# Fitting a nanobody to a DUF1330 protein

The most distinctive residue of this site was an aspartate on a target strand, which faced a cluster of basic side chains from the nanobody's CDR3. The target was a DUF1330 domain-containing protein from Pseudomonadota, and the site also included a loop phenylalanine and part of a helix.

Target sequence: MSGYFIVRCEYFDEEEYRAYAKLAADAVKTFNGNFLVTGKGAQNQQESGCLPKTVVVKFNSYQDALSCYQSDLYKKALNFIEKSSDRDFVIVEGLD

Starting nanobody: EVQLVESGGGLVQAGESLRLSCAASGSTSGIQLMGWYRQPPGKQREGVAAITSKDGASYAESVKGRFAISKANAKNTVYLQMNSLRPEDTAVYYCKVRQGDVRYWGQGTQVTVSS

The two are predicted to dock like this:
């Protein structure tokens, strides 16, 4: 069964976000993740919530998604934005 | 639990200034982010400015150079100085804080800018 990062997010420091994004992309690639939504496209908020960016990443398995998030490289990436971001980050199992 | 008290909204003319305040009280230890959001008439709520615990400030592109966010750590208070106001800045302005995984919102204060 596939795994997904589903992330609603906001970043408040451009330099810290850039450092995070570089390492996060490397971790996603290492675990064979594929970005389906990057937050650069249109987003139309229908109900409550105000996080302006949405990221979706598909992994070949739910375990790959968990392993990517828990990897040393992803943890290092997260340290850059710990105090300059607001995120709802969930890892879910897909149907396929 | 954190309680937020907003003040400073009102009716002003284009080109004038306003200063919003948001005081946080209660269990305020560990607040990581404090910020301002706004909801223009008939539109969705959008971010305006935020300040981190390390004093890093961020701004929406539409307000850069006109608005300034600051905080008084000893008072757990965040301020939004709004200069050179325009009619498109008309909105209900909301204070938000993030404490760990929990978000608290103020009730909002109306800012109306007439031309």
């Amino acid at each position: 069964m596939s795994g997904y990062f589903i992330v609603r997010c906001e970043y408040f420091d451009e330099e810290e976000y850039r450092a995070y994004a570089k390492l996060a992309a490397d971790a996603v690639k290492t675990f064979n993740g594929n970005f389906l939504v990057t937050g650069k496209g249109a987003q139309n908020q229908q109900e409550s919530g105000c996080l302006p960016k949405t990221v979706v990443v598909k992994f070949n398995s739910y375990q790959d998604a968990l392993s990517c998030y828990q990897s040393d490289l992803y943890k290092k990436a997260l340290n850059f934005i710990e105090k300059s971001s607001d995120r709802d980050f969930v890892i879910v199992e897909g149907l396929d | 639990e954190v309680q937020l008290v907003e003040s400073g909204g009102g009716l002003v003319q284009a080109g004038e200034s306003l200063r919003l305040s948001c005081a946080a009280s209660g269990s305020t230890s560990g607040i990581q982010l404090m910020g301002w959001y706004r909801q223009p008439p008939g539109k969705q709520r959008e971010g305006v400015a935020a300040i981190t615990s390390k004093d890093g400030a961020s701004y929406a592109e539409s307000v850069k150079g006109r608005f300034a966010i600051s905080k008084a750590n000893a008072k757990n208070t965040v301020y939004l100085q709004m200069n050179s106001l325009r009619p498109e800045d008309t909105a209900v302005y909301y204070c938000k804080v993030r404490q760990g995984d929990v978000r608290y919102w103020g009730q909002g204060t109306q800012v109306t800018v007439s031309s």

Nothing was measured in a lab: every structure and outcome here was computed. Numbering runs sequentially along each chain and follows no antibody scheme. Each round made one mutation in the incumbent, meaning the best binder so far.

## CDR3 and the acidic strand

Consider round 1's p.Lys96Glu, which was predicted to worsen binding. In the starting binder, CDR3 Lys96 formed a salt bridge with that aspartate, target Asp86. The glutamate variant could not be placed reliably on the target, so its contacts were unknown. A reasonable inference is that reversing the charge turned attraction into repulsion. Lys96 stayed.

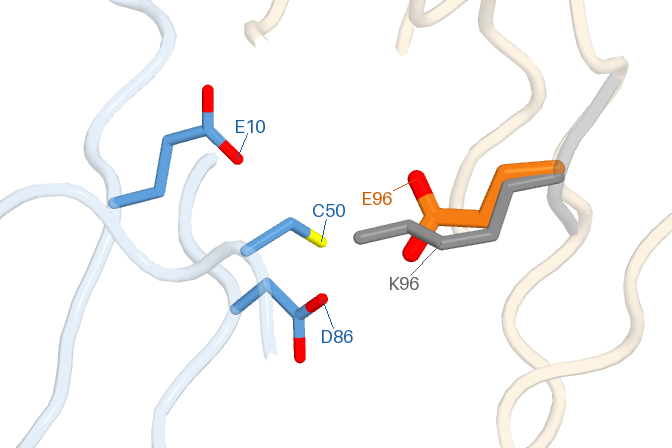
The p.Lys96Glu variant laid onto the incumbent's pose, with the old side chain in gray, the new one in orange, and target Glu10, Cys50 and Asp86 in blue. These views use one predicted model apiece and draw its polar contacts as dashes; the text counts only contacts that most of the models share.

Here's the takeaway for p.Arg103Met in round 2: predicted binding deteriorated. Arg103, also in CDR3, had rested against target Asp86, formed salt bridges with Asp86 and Asp88, and hydrogen-bonded to the backbone of Arg87 between them. The mutant gave no trustworthy binding geometry. Methionine is long and flexible but has neither a charge nor side-chain hydrogen-bond donors, which probably made it a poor substitute.

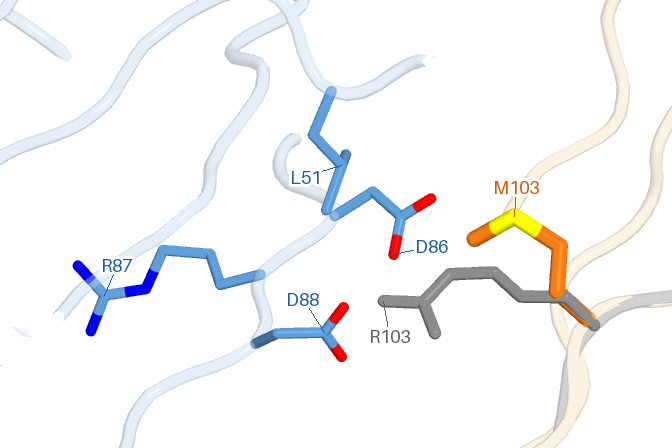
The p.Arg103Met variant overlaid on the incumbent's pose, beside target Leu51, Asp86, Arg87 and Asp88.

## CDR1 and the target loops

The interface after p.Leu33Ala in round 3 was modelled as less stable. CDR1 Leu33 had leaned on target Phe12, and the alanine variant had no dependable placement. A lone methyl group was presumably too short to cover the aromatic ring as leucine did. The starting design remained the incumbent.

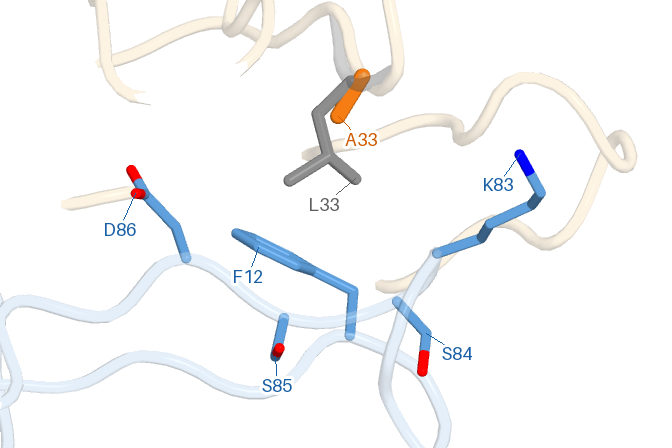
The p.Leu33Ala variant superimposed on the incumbent's pose, with target Phe12 and Lys83 through Asp86.

With p.Gln32His in round 4, the binder's predicted affinity rose. CDR1 Gln32 had only grazed target Lys83, whereas histidine packed against it, perhaps because a flat ring gave the lysine's aliphatic stem a better surface to lie on. The gain came even though binder Arg98 now sat near the like-charged target Arg87, and binder Arg103 lost its hydrogen bond to that residue's backbone. His32 was carried forward.

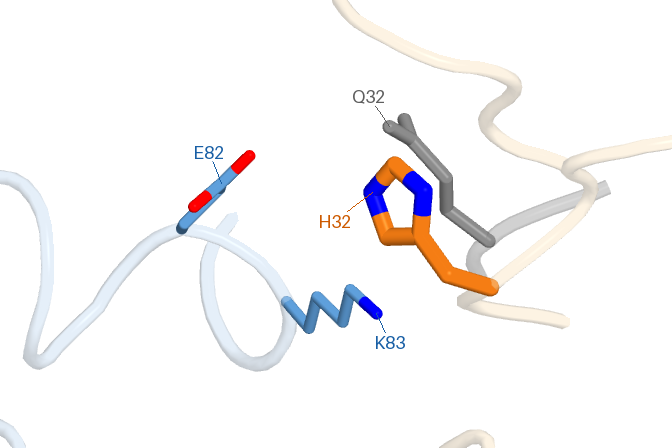
The p.Gln32His mutation beside target Glu82 and Lys83.

## Around target Asp86 and Phe12

Round 5 brought p.Arg103Pro, which was expected to weaken binding. The incumbent's Arg103 still paired with target Asp86 and Asp88, while the proline variant yielded no convincing complex. Proline removes the charge and also restricts the backbone, so lost attraction and a distorted CDR3 could both have contributed. Arginine was kept.

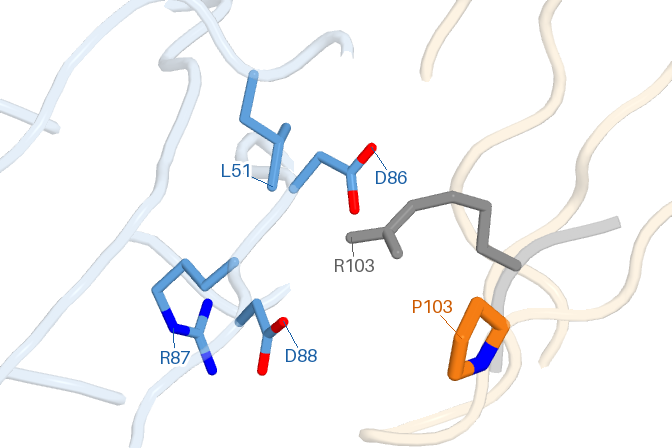
The p.Arg103Pro mutation with target Leu51, Asp86, Arg87 and Asp88.

The takeaway for p.Ser58Gly in round 6 was that computed binding deteriorated. CDR2 Ser58 had made only glancing contact with target Phe12, and the mutant's position on the target was uncertain. So small a contact did not explain the result well, although glycine might have loosened the local backbone. Ser58 stayed.

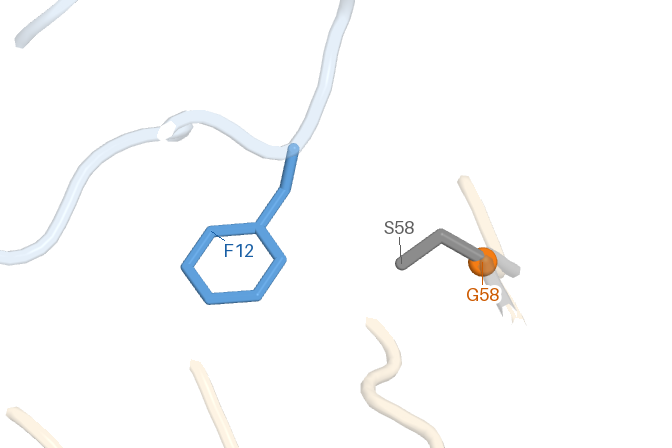
The p.Ser58Gly variant laid onto the incumbent's pose near target Phe12.

After p.Leu33Ala in round 7, now on the His32 background, the interface was predicted to be far less stable. Binder Leu33 had still been resting on target Phe12, and again the alanine version could not be placed with confidence. The neighboring histidine apparently did not make up for the missing hydrophobic bulk, and the mutation was dropped.

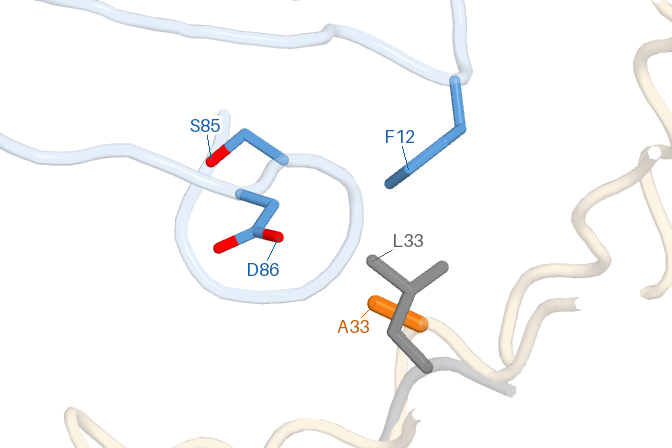
The p.Leu33Ala mutation with target Phe12, Ser85 and Asp86.

## CDR3 between helix and strand

With p.Asp101Trp in round 8, modelled affinity rose sharply. CDR3 Asp101 had made no consistent contact with the target, but tryptophan lay across target Leu78 and Ile81 on the helix and Glu82 just beyond it. The broad indole probably buried hydrophobic surface that had gone unused, and removing a negative charge near target Glu82 may also have helped.

Elsewhere, binder Leu33 gained packing against target Ser85, binder Arg103 recovered its hydrogen bond to the backbone of target Arg87, and binder Arg98 no longer crowded that residue's charge. In the framework, Tyr37 lost its hydrogen bond to target Glu10 and Trp105 came off target Cys50. This variant became the incumbent.

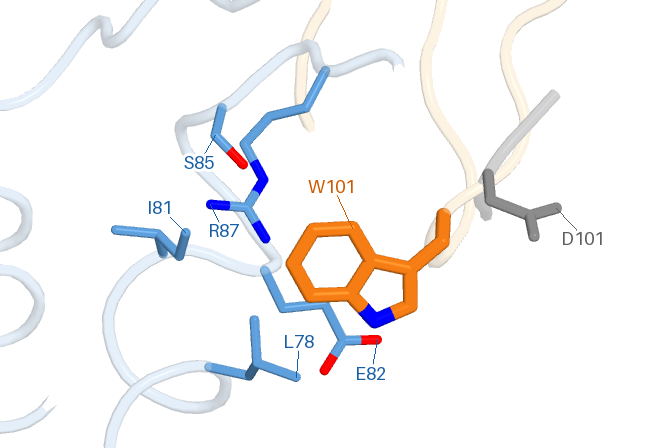
The p.Asp101Trp mutation with target Leu78, Ile81, Glu82, Ser85 and Arg87.

Consider p.Trp101Tyr in round 9, which was predicted to worsen binding. Where tryptophan had covered target Leu78, Ile81 and Glu82, tyrosine merely brushed Leu78 and Glu82. Since tyrosine is also aromatic and uncharged, the comparison suggested that the indole's larger surface mattered in its own right. Trp101 was retained.

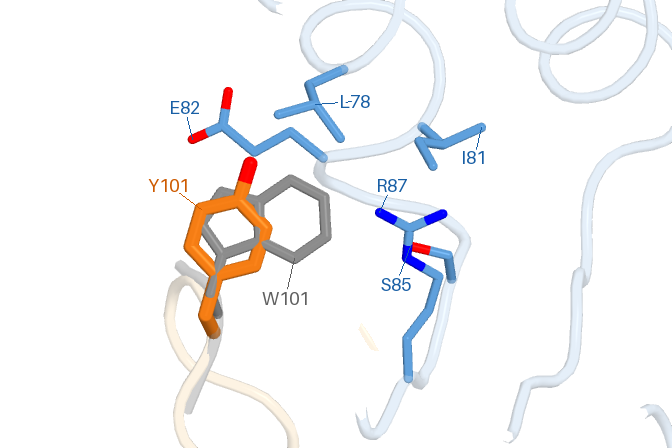
The p.Trp101Tyr mutation with target Leu78, Ile81, Glu82, Ser85 and Arg87.

Here's the takeaway for p.Lys96Tyr in round 10: predicted binding deteriorated badly. The lysine's salt bridge to target Asp86 gave way to a marginal tyrosine contact. Binder Leu33 shifted from target Ser85 to Asp86, and binder Arg103 lost its backbone hydrogen bond to target Arg87. Binder Ser58 gained a hydrogen bond to target Glu10, but that seemed a poor trade for a charge pair, and the incumbent stood.

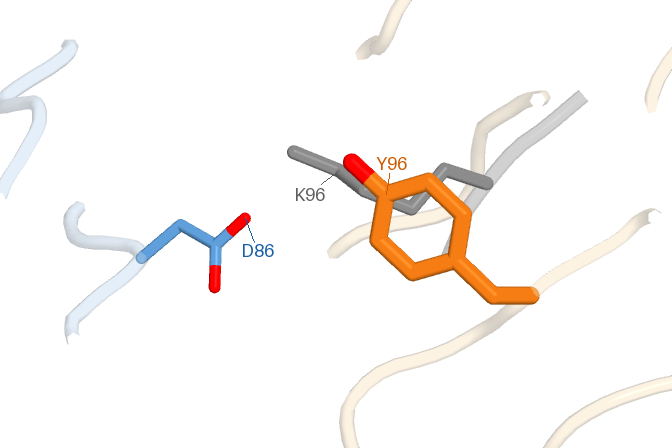
The p.Lys96Tyr mutation beside target Asp86.

The interface after p.Gly100Leu in round 11 was computed to be less stable. Glycine and leucine alike only skimmed target Glu82 from this CDR3 position, so the extra bulk bought no local packing. Binder Arg103 lost its hydrogen bond to the target Arg87 backbone, while framework Gln44 gained one to the target Gln45 backbone and Trp105 returned to target Cys50. These mixed changes gave no clear explanation, though the loop may have needed glycine's backbone freedom. Gly100 stayed.

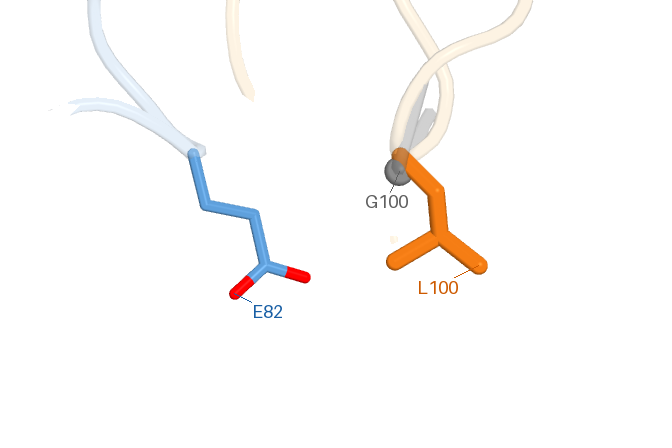
The p.Gly100Leu mutation beside target Glu82.

## The Phe12 patch and the neighboring aspartates

With p.Thr52Ser in round 12, expected affinity fell steeply. In the incumbent, CDR2 Thr52 sat against target Phe12, whereas serine made no lasting contact with the target. Both side chains carry a hydroxyl, so threonine's methyl group was the likely difference, either touching the ring or holding the side chain in position. Thr52 was kept.

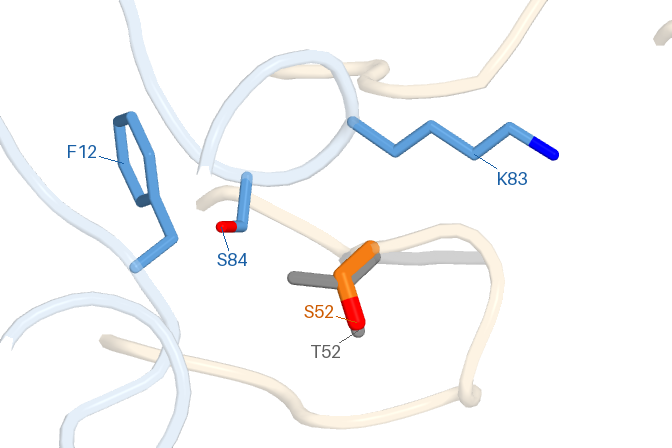
The p.Thr52Ser mutation with target Phe12, Lys83 and Ser84.

Round 13 brought p.Arg103Asp, which was predicted to make binding much worse. The salt bridges to target Asp86 and Asp88 and the hydrogen bond to the Arg87 backbone vanished, leaving the new carboxylate close to that of Asp86. Binder Arg98 also lost its hydrogen bond to the target Ser85 backbone. Among other rearrangements, binder Tyr37 gained a hydrogen bond to target Asp86, but lost attraction and added repulsion presumably dominated. The mutation was discarded.

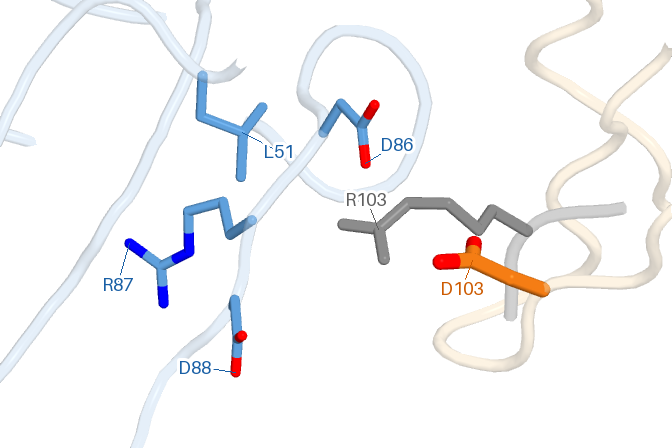
The p.Arg103Asp mutation with target Leu51, Asp86, Arg87 and Asp88.

The takeaway for p.Leu33Tyr in round 14 was that modelled binding deteriorated greatly. Leucine had touched both Phe12 and Ser85 of the target, while tyrosine kept only Phe12. A long, rigid ring probably fitted the space between them less well than a branched aliphatic chain, so contact with Phe12 did not appear sufficient. Leu33 stayed.

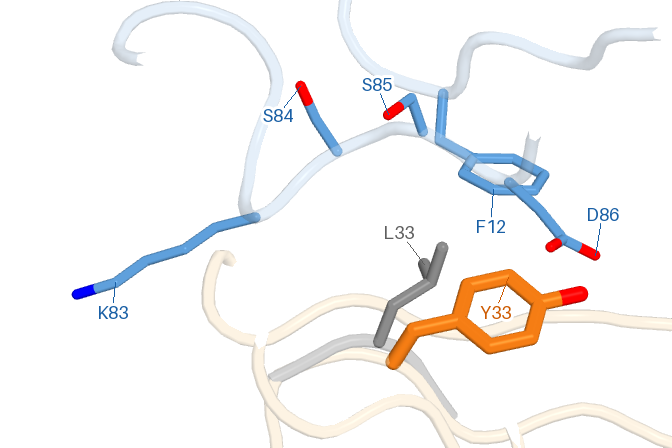
The p.Leu33Tyr mutation with target Phe12 and Lys83 through Asp86.

The interface after p.Lys96Arg in round 15 was predicted to be more stable. Arginine preserved the salt bridge to target Asp86, and binder Leu33 added packing against target Ser84. Unlike glutamate and tyrosine at this position, it kept the positive charge. Its longer reach and planar guanidinium may have met the carboxylate in a geometry that let CDR1 settle closer. Arg96 joined the incumbent.

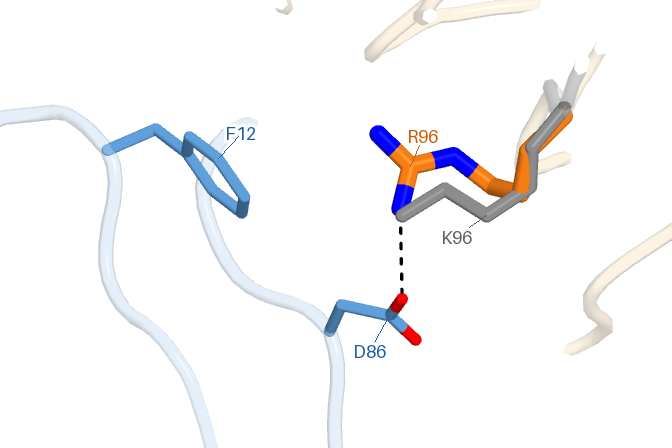
The p.Lys96Arg mutation with target Phe12 and Asp86.

With p.Arg103Trp in round 16, computed affinity fell a long way. Tryptophan did lie against target Ser85 and Asp86, and it hydrogen-bonded to Asp86. However, it gave up arginine's salt bridges to target Asp86 and Asp88 and the bond to the Arg87 backbone. Packing was also lost between binder Leu33 and target Ser84, and between binder Arg98 and target Asp86. Neutral bulk again seemed unable to replace charge at this strand, and Arg103 remained.

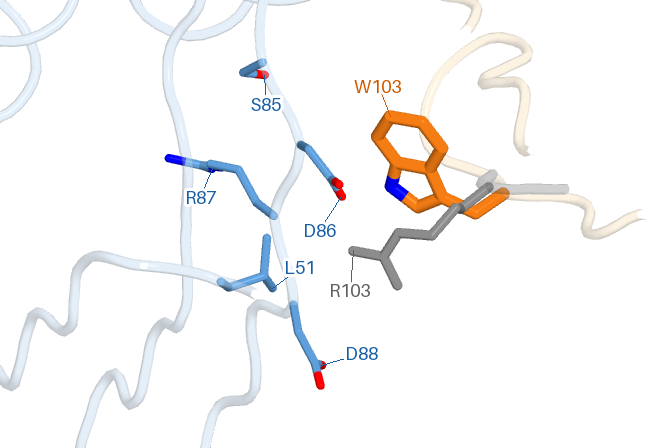
The p.Arg103Trp mutation with target Leu51 and Ser85 through Asp88.

Consider p.Leu33Thr in round 17, which was predicted to weaken binding severely. Leucine had nestled among target Phe12, Ser84 and Ser85. Threonine kept Phe12 and hydrogen-bonded to the target Lys83 backbone, but lost the packing on the serines. New contacts elsewhere, including a hydrogen bond from binder Tyr37 to target Glu10, did not rescue it. As with alanine and tyrosine, the likely problem was a poorer match to the space leucine filled, and the incumbent was unchanged.

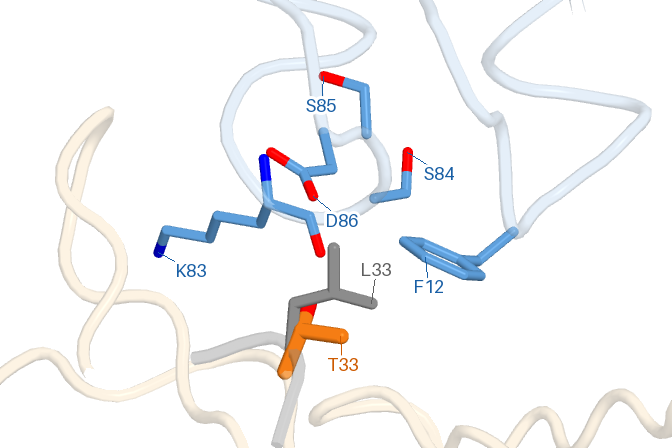
The p.Leu33Thr mutation with target Phe12 and Lys83 through Asp86.

## The whole interface

The best design carried p.Gln32His, p.Lys96Arg and p.Asp101Trp, and it was predicted to bind far better than the starting nanobody, with a confidently modelled interface.

Final nanobody: EVQLVESGGGLVQAGESLRLSCAASGSTSGIHLMGWYRQPPGKQREGVAAITSKDGASYAESVKGRFAISKANAKNTVYLQMNSLRPEDTAVYYCRVRQGWVRYWGQGTQVTVSS

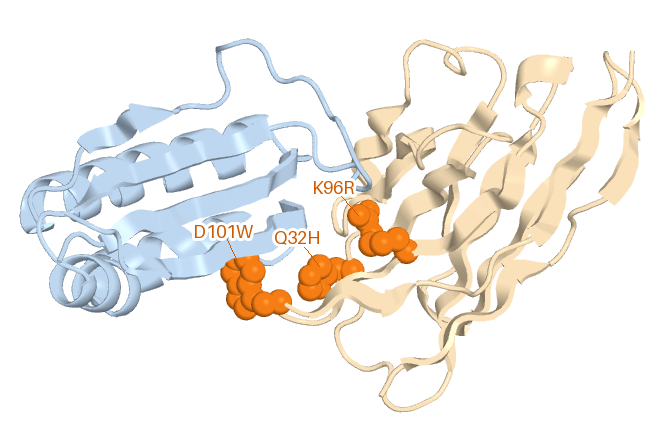
The final complex, with the target in pale blue, the binder in pale orange, and the side chains that differ from the start as orange spheres.

The predictions favored positive charge facing target Asp86 and Asp88. Arginine did better than lysine at binder position 96 and better than every replacement tried at 103. Binder Arg98 also paired with target Asp86, and binder Lys54 with target Glu16, though neither was tested by mutation.

Around those charges, the predictions favored closely fitted packing: tryptophan at binder position 101 over target Leu78, Ile81 and Glu82, leucine at 33 among target Phe12, Ser84 and Ser85, and threonine at 52 against Phe12. Histidine at 32 rested on target Lys83 and, in the final model, hydrogen-bonded to the Glu82 backbone. They disfavored acidic or neutral replacements at binder positions 96 and 103, smaller or aromatic ones at 33, trimming the side chains at 52, 58 or 101, and leucine in place of Gly100.